# A nanobody against FMN dependent NADH:quinone oxidoreductase

Target, FMN dependent NADH:quinone oxidoreductase from Burkholderiales: MKLLHLTFSPRGENSESTQLSQAIVDQLCNQYSISHITSRDWRLHATSAIDANYATALSSAARSSDEGLSYEGSLEESERLICELEEADMVVIGTPMHNFTVPATLKTWIDLVVRVNRSFTITPSGKVGTLSNKPVYIAIAAGGFFGSEQSRQPDFLTPYLKAILGTIGLHDLRFFSAQGMALDISKVKVQRQKALDRITSIGTEIIESEGT

Starting nanobody, numbered sequentially along the chain: QVQLQESGGGLVQAGGSLRLSCAASGRTSSIGGMGWFRQAPGKEREFVATINPSGSTAYYTDSVKGRFTISRDNAKNTVYLQMNSLKPDDTAVYYCAALPEGYTYTWNERDYAYWGQGTQVTVSS

Predicted complex (target, then binder):
Amino acid sequence: MKLLHLTFSPRGENSESTQLSQAIVDQLCNQYSISHITSRDWRLHATSAIDANYATALSSAARSSDEGLSYEGSLEESERLICELEEADMVVIGTPMHNFTVPATLKTWIDLVVRVNRSFTITPSGKVGTLSNKPVYIAIAAGGFFGSEQSRQPDFLTPYLKAILGTIGLHDLRFFSAQGMALDISKVKVQRQKALDRITSIGTEIIESEGT
Amino acid sequence: QVQLQESGGGLVQAGGSLRLSCAASGRTSSIGGMGWFRQAPGKEREFVATINPSGSTAYYTDSVKGRFTISRDNAKNTVYLQMNSLKPDDTAVYYCAALPEGYTYTWNERDYAYWGQGTQVTVSS
Repeated sequence: MKLLHLTFSPRGENSESTQLSQAIVDQLCNQYSISHITSRDWRLHATSAIDANYATALSSAARSSDEGLSYEGSLEESERLICELEEADMVVIGTPMHNFTVPATLKTWIDLVVRVNRSFTITPSGKVGTLSNKPVYIAIAAGGFFGSEQSRQPDFLTPYLKAILGTIGLHDLRFFSAQGMALDISKVKVQRQKALDRITSIGTEIIESEGT
Repeated sequence: QVQLQESGGGLVQAGGSLRLSCAASGRTSSIGGMGWFRQAPGKEREFVATINPSGSTAYYTDSVKGRFTISRDNAKNTVYLQMNSLKPDDTAVYYCAALPEGYTYTWNERDYAYWGQGTQVTVSS
């Protein structure tokens, strides 16, 4: 099996979300026969901003087939990222929650991999993803608490990722969170251990549906 | 531009040890993780080990687990492969490789942008 590991924290290896996502990768390696792993740190990755050629390609593809597309700049990077995602059998994402949702680096990756007539098509019944479905493990770290009626922080990350990754054909999203990371160290350790306990059950447990 | 130079290869008896070194020079701030590959005579080049930029995470092909250790010294821009309990099947040309910035580790040969010239390791029975 081929594994793709993507991390989006500006703190790199010192981030709780990156460390939690690495724990998921390690657990998957213990439970499955992994033949290939690729790990990308989007803090360190040089990516082109969305450019005019990419915007033109999106407009042209939406109205007609365009056999003359130029794969330069953002479009070349988009194609490489989509191919990488297509070849993977499992995906692991490590991300902080910034301002109630995905950080800018994760949004940039999303904008590059969600492309009309490449990762989804438009049909009379709506958008249809072109990617084969696969497990997507998502490790989230947040300073506060979210996802309950008692939380002080709304969750726009989880429903956004479900909607946008579902658009390209990825429907098996499995969320793991370490919340309260801005608390004192003793409370942080408790929250981290709760997330790790859920990770150690990967491959031996009935996958719970999201229960908002 | 990045250059990689392997050293430490040679002839060793089965059960012996060797330590390979790979010195990176040039624009080393533009590289990410690093790895070792090997090519035995008449075979395709295969993945041996990979290490992330900090050296905190390493992966190995199954046939070398427990015998080989990849490490790095970032002050010297050098990656090492400590090879213990060597077997005749370990005989190969060993290549150091480096990932472009943004890649922390990979088993996929196609992701490596920079390659050394290789060093011969020969394990006699």

Every structure and binding outcome here is a computed prediction, not a measurement.

## CDR1 and the CDR3 strand

The first variant changes isoleucine 31 to serine in CDR1. Against the parent, meaning the best design so far, predicted affinity stays at baseline. Ile31 has no stable contact and Ser31 only grazes target Leu44, so little seems to be at stake. The starting design remains the parent.

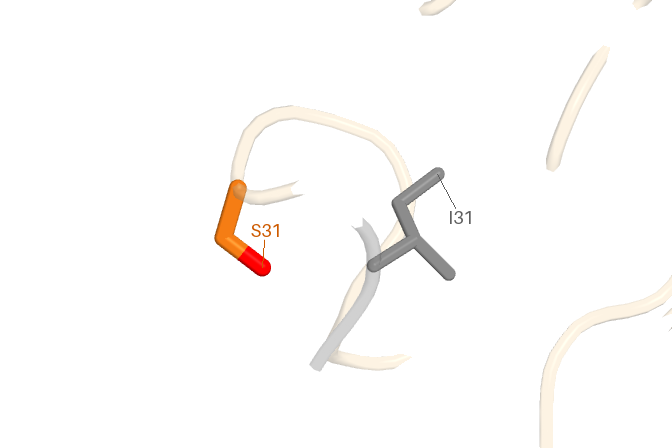
Isoleucine 31 to serine, with the old binder overlaid on the new pose, the old side chain gray and the new orange; target residues, elsewhere blue, are too distant to draw. Throughout, dashed lines are the polar contacts of just the one model drawn; the text goes by what most predictions agree on, which may be fewer bonds.

Once glycine 102 is changed to threonine in CDR3, affinity is expected to be about unchanged. Both residues pair backbone to backbone with target Asp41. Threonine also hydrogen-bonds to target Arg40 and rests against His45, but the extra contacts bring no clear benefit and the edit is dropped.

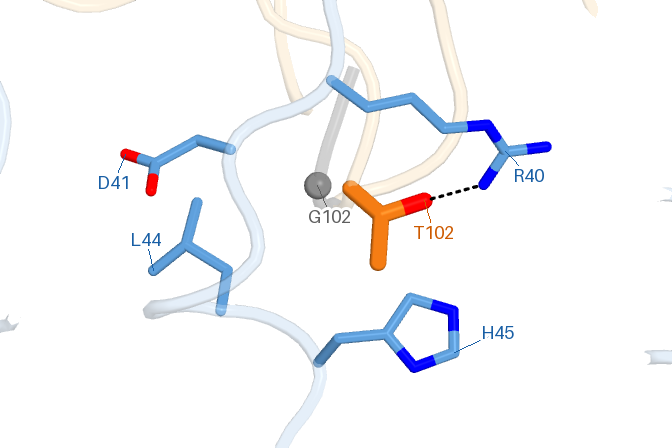
Glycine 102 to threonine, beside target Arg40, Asp41 and His45.

Next come asparagine 52 to glutamine in CDR2, glycine 102 to tyrosine and tyrosine 105 to valine. The prediction is a binder likely looser than the parent. Gln52 bonds to target Gln22 instead of Glu13, while Tyr102 leans on target Arg40 and His45. Val105 keeps the backbone pairing with target Ser39 but loses the tyrosine's packing and its hydrogen bonds to target His5 and Gln22. No single edit can be blamed, and none is kept.

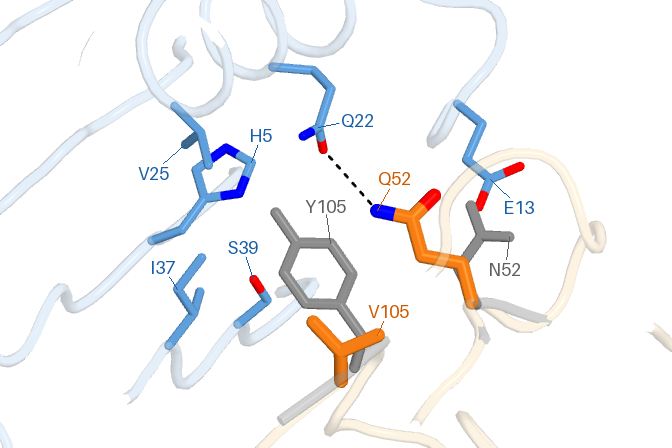
Tyrosine 105 to valine and asparagine 52 to glutamine, with target His5, Glu13, Gln22 and Ser39.

With the parent as the baseline, tryptophan 107 to methionine in CDR3 raises predicted affinity. The tryptophan lies across target Ile34 through Ile37; methionine covers just His36 and Ile37, preserving the backbone bond to Ile37. Binder Ser54 also gains a backbone bond to target Glu13. A flexible hydrophobic chain may fit this strand more easily than a rigid ring. This variant becomes the parent.

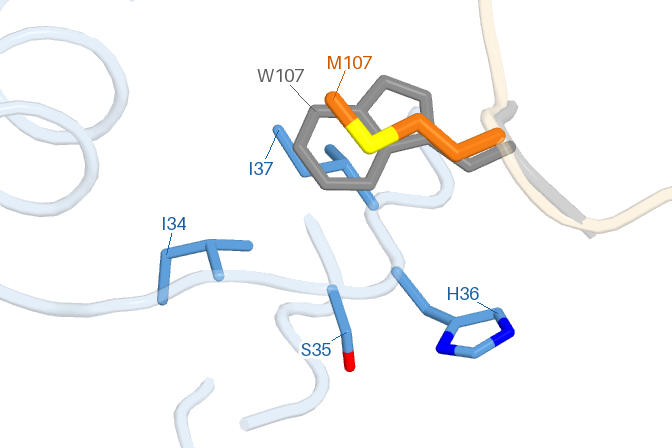
Tryptophan 107 to methionine, along target Ile34, Ser35, His36 and Ile37.

Once glycine 102 to threonine is made in this new parent, expected affinity is again unchanged. This time threonine makes only the backbone bond to target Asp41, which glycine already supplies. Gly102 stays.

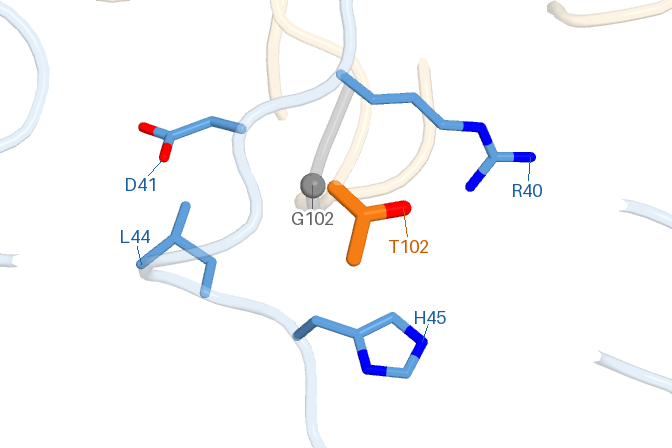
Glycine 102 to threonine, near target Arg40, Asp41, Leu44 and His45.

## CDR2 and the middle of CDR3

Another variant combines serine 54 to tyrosine in CDR2 with glutamate 101 to isoleucine and glycine 102 to lysine in CDR3. Modelled binding is likely looser than the parent's. Tyr54 trades hydrogen bonds to target Glu13 for packing on it and a bond to target Arg43. Ile101 retains little of the contact with target Leu44. Lys102 puts positive charge near target Arg40 and Arg80. Repulsion and the lost Glu13 bonds are both plausible costs, and the parent stands.

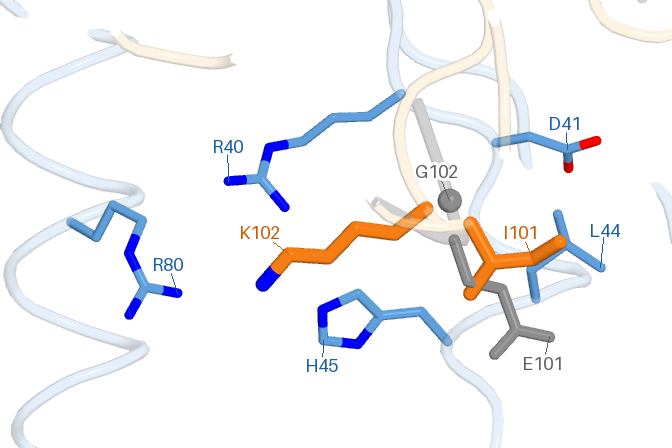
Glycine 102 to lysine and glutamate 101 to isoleucine, with target Arg40, Leu44, His45 and Arg80.

Relative to the parent, proline 53 to glycine in CDR2 keeps computed affinity at baseline. Proline only brushes target Glu13, and glycine makes no lasting contact. Binder Ser54 loses its backbone bond to Glu13, which suggests that this bond matters little. Pro53 is retained.

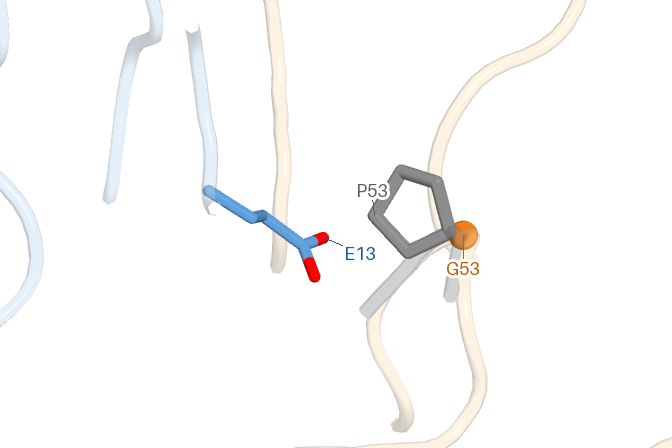
Proline 53 to glycine, near target Glu13.

Once asparagine 52 to serine, tyrosine 103 to serine and threonine 106 to leucine are in the sequence, affinity is predicted to be far lower. In the parent, Asn52 bonds to target Glu13, Tyr103 lies against target Thr38 and Arg40, and Thr106 bonds to target Ile37 and Thr38. The variant cannot be placed reliably on the target, so its contacts cannot explain the drop. All three edits are discarded.

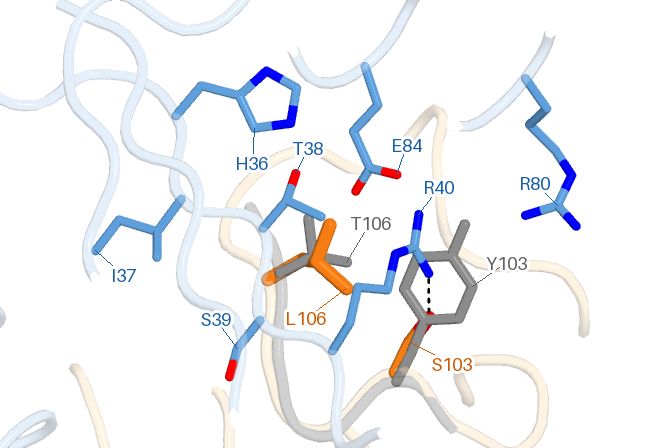
Tyrosine 103 to serine and threonine 106 to leucine, with target Ile37, Thr38, Arg40 and Glu84.

For threonine 106 to asparagine alone, the prediction is a binder likely on par with the parent. Threonine's hydrogen bonds and packing give way to glancing contact with target Ile37 and Thr38, while binder Tyr103 gains a bond to target Glu84. The threonine's bonds appear dispensable, but the edit is not adopted.

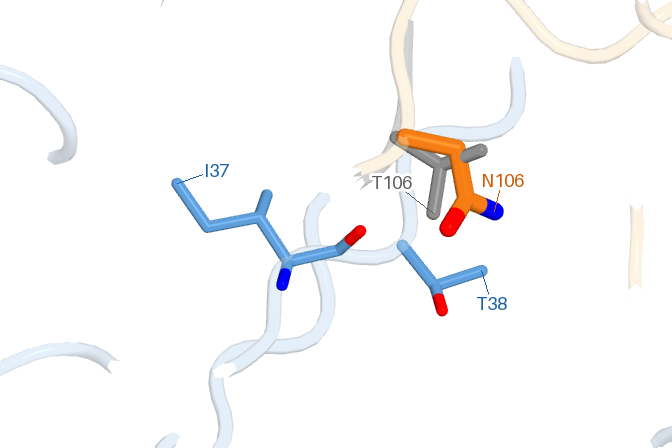
Threonine 106 to asparagine, beside target Ile37 and Thr38.

Compared with the parent, glycine 102 to methionine leaves modelled affinity at baseline. The backbone bond to target Asp41 persists, and the side chain reaches target Trp42 and His45. There seems to be room here but little reward for filling it, and the parent is unchanged.

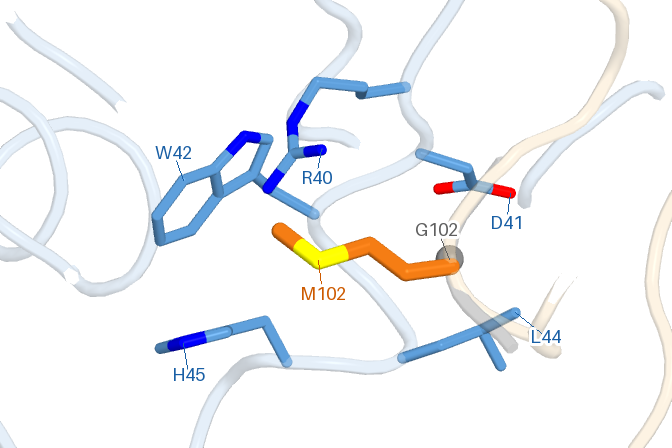
Glycine 102 to methionine, with target Asp41, Trp42 and His45.

Once asparagine 52 is changed to proline, expected affinity is much lower. The hydrogen bond to target Glu13 disappears, as do bonds from binder Ser54's backbone, Tyr59 and Tyr105 to target Glu13, Asp26 and His5, respectively. Proline cannot donate a hydrogen bond and restricts the backbone, so it may both remove an anchor and distort CDR2. Asn52 stays.

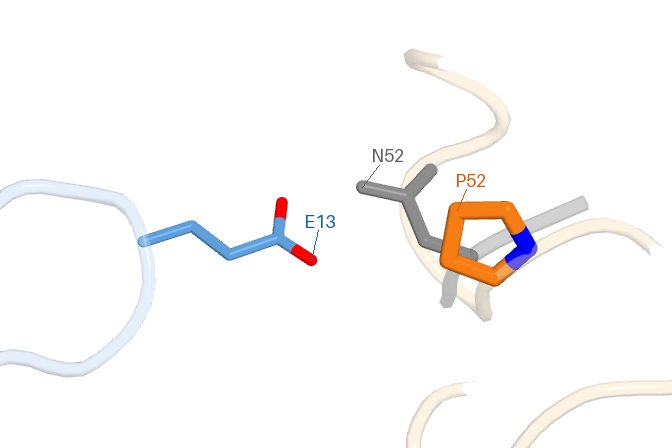
Asparagine 52 to proline, near target Glu13.

## Along the target strand and its flanks

For threonine 106 to valine, the prediction is a binder likely tighter than the parent. Replacing the hydroxyl with a methyl removes hydrogen bonds to target Ile37 and Thr38 but keeps the packing against Thr38. Binder Tyr103 gains a bond to target Glu84, though it also did so with Asn106, without benefit. The contacts leave the gain unexplained; valine's preference for strand geometry may contribute. Val106 joins Met107 in the parent.

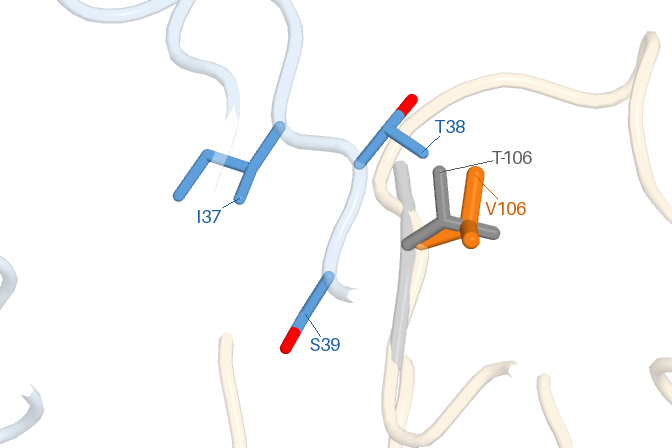
Threonine 106 to valine, beside target Ile37, Thr38 and Ser39.

With that parent as the baseline, glycine 102 to threonine, tyrosine 105 to histidine and valine 106 to serine together raise predicted affinity. Thr102 adds a bond to target Arg40 and contact with His45. His105 keeps its backbone bond and packing at target Ser39 but gives up the tyrosine's contacts with His5, Gln22 and Ile37. Ser106 exchanges packing on target Thr38 for a hydrogen bond. Elsewhere, binder Tyr103 settles against target Glu84, and binder Tyr59 loses its bond to target Asp26. The strand may sit better as a whole, but no one edit can take credit. All three are carried forward.

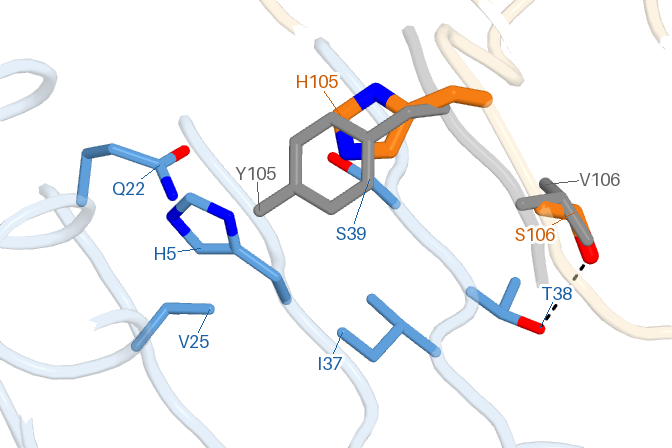
Tyrosine 105 to histidine and valine 106 to serine, with target His5, Gln22, Thr38 and Ser39.

Once serine 54 to glycine, serine 56 to glycine and aspartate 111 to glutamate are introduced, computed affinity is lower. Both CDR2 hydroxyls that bonded to target Glu13 are gone, although Gly54 reaches it through the backbone. In CDR3, Glu111 keeps the bond to target Thr38 and adds packing, while remaining near the like-charged target Glu84. A weaker hold on Glu13 is a plausible cause, though not isolated. The edits are dropped.

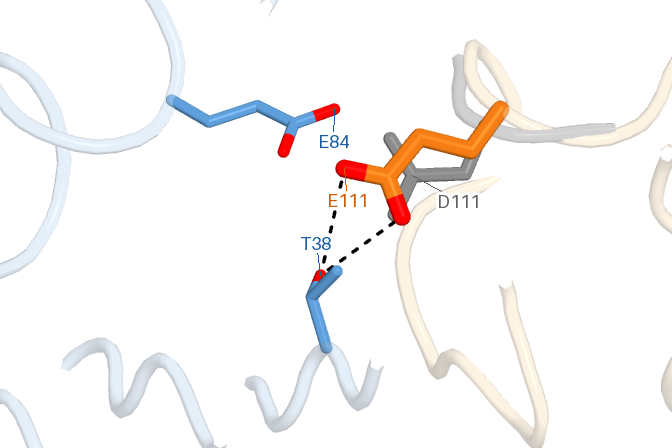
Aspartate 111 to glutamate, with target Thr38 and Glu84.

For tyrosine 59 to glutamate in CDR2, together with threonine 102 to serine and serine 106 to glycine, the prediction is a binder likely far looser than the parent. Glu59 loses the tyrosine's bond to target Gln22 and its packing on Ile37, and brings negative charge close to target Asp26. Gly106 loses the bond to target Thr38. Ser102 preserves the threonine's contacts, making the other two edits likelier causes. The parent stands.

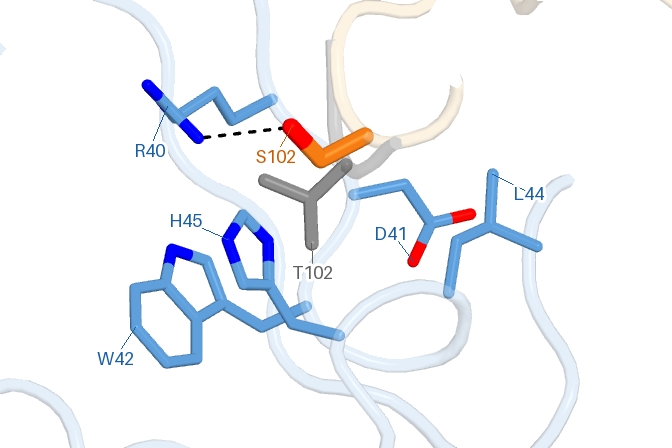
Threonine 102 to serine, with target Arg40, Asp41 and His45.

Against the parent, serine 56 to asparagine, tyrosine 103 to lysine and threonine 104 to aspartate sharply lower predicted affinity. No trustworthy pose emerges, so only the old contacts offer clues. Ser56 bonds to target Glu13, Tyr103 bonds to target Arg40 and Glu84, and Thr104 bonds to target Ser39 while touching Asp41. Lysine near Arg40 and aspartate near Asp41 could each be repelled. None of these edits is kept.

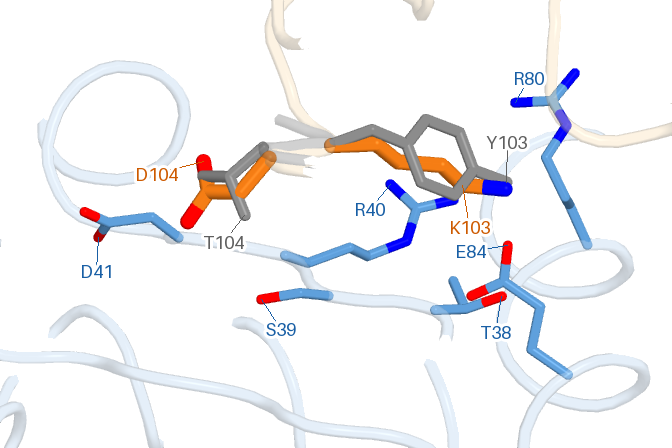
Tyrosine 103 to lysine and threonine 104 to aspartate, overlaid on the parent's pose, with target Ser39, Arg40, Asp41 and Glu84.

## The whole interface

The best design carries Thr102, His105, Ser106 and Met107. It has a confidently modelled interface and is predicted to bind far better than the start.

Its sequence: QVQLQESGGGLVQAGGSLRLSCAASGRTSSIGGMGWFRQAPGKEREFVATINPSGSTAYYTDSVKGRFTISRDNAKNTVYLQMNSLKPDDTAVYYCAALPETYTHSMNERDYAYWGQGTQVTVSS

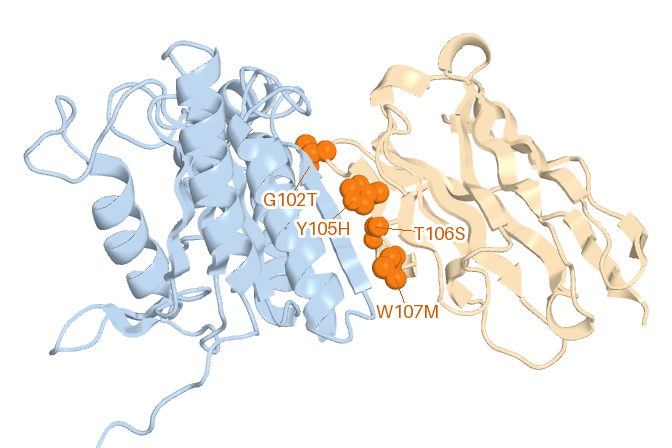
The final complex, with the target pale blue, the binder pale orange and side chains that differ from the start as orange spheres.

The predictions favor a CDR3 that runs alongside the target's strand, with binder positions 102, 104, 105 and 107 pairing backbone to backbone with target Asp41, Ser39 and Ile37. Methionine is preferred to tryptophan at 107. Position 106 does well with compact valine, or with serine when Thr102 and His105 accompany it, while 102 tolerates glycine, threonine or methionine. Aromatic Tyr103 by target Arg40 and Glu84, and small polar Thr104 by target Ser39, look worth keeping, though neither was edited alone. Binder Arg110 adds a salt bridge to target Glu87 whose importance is untested.

In CDR2, the predictions favor small hydrogen-bond donors at 52, 54 and 56 around target Glu13, and tyrosine at 59 against target Gln22 and Ile37. The clearest thing to avoid is proline at 52. With less certainty, because the edits came in groups, the predictions also disfavor removing the CDR2 hydroxyls, placing positive charge at 102 or 103, and placing negative charge at 59 or 104.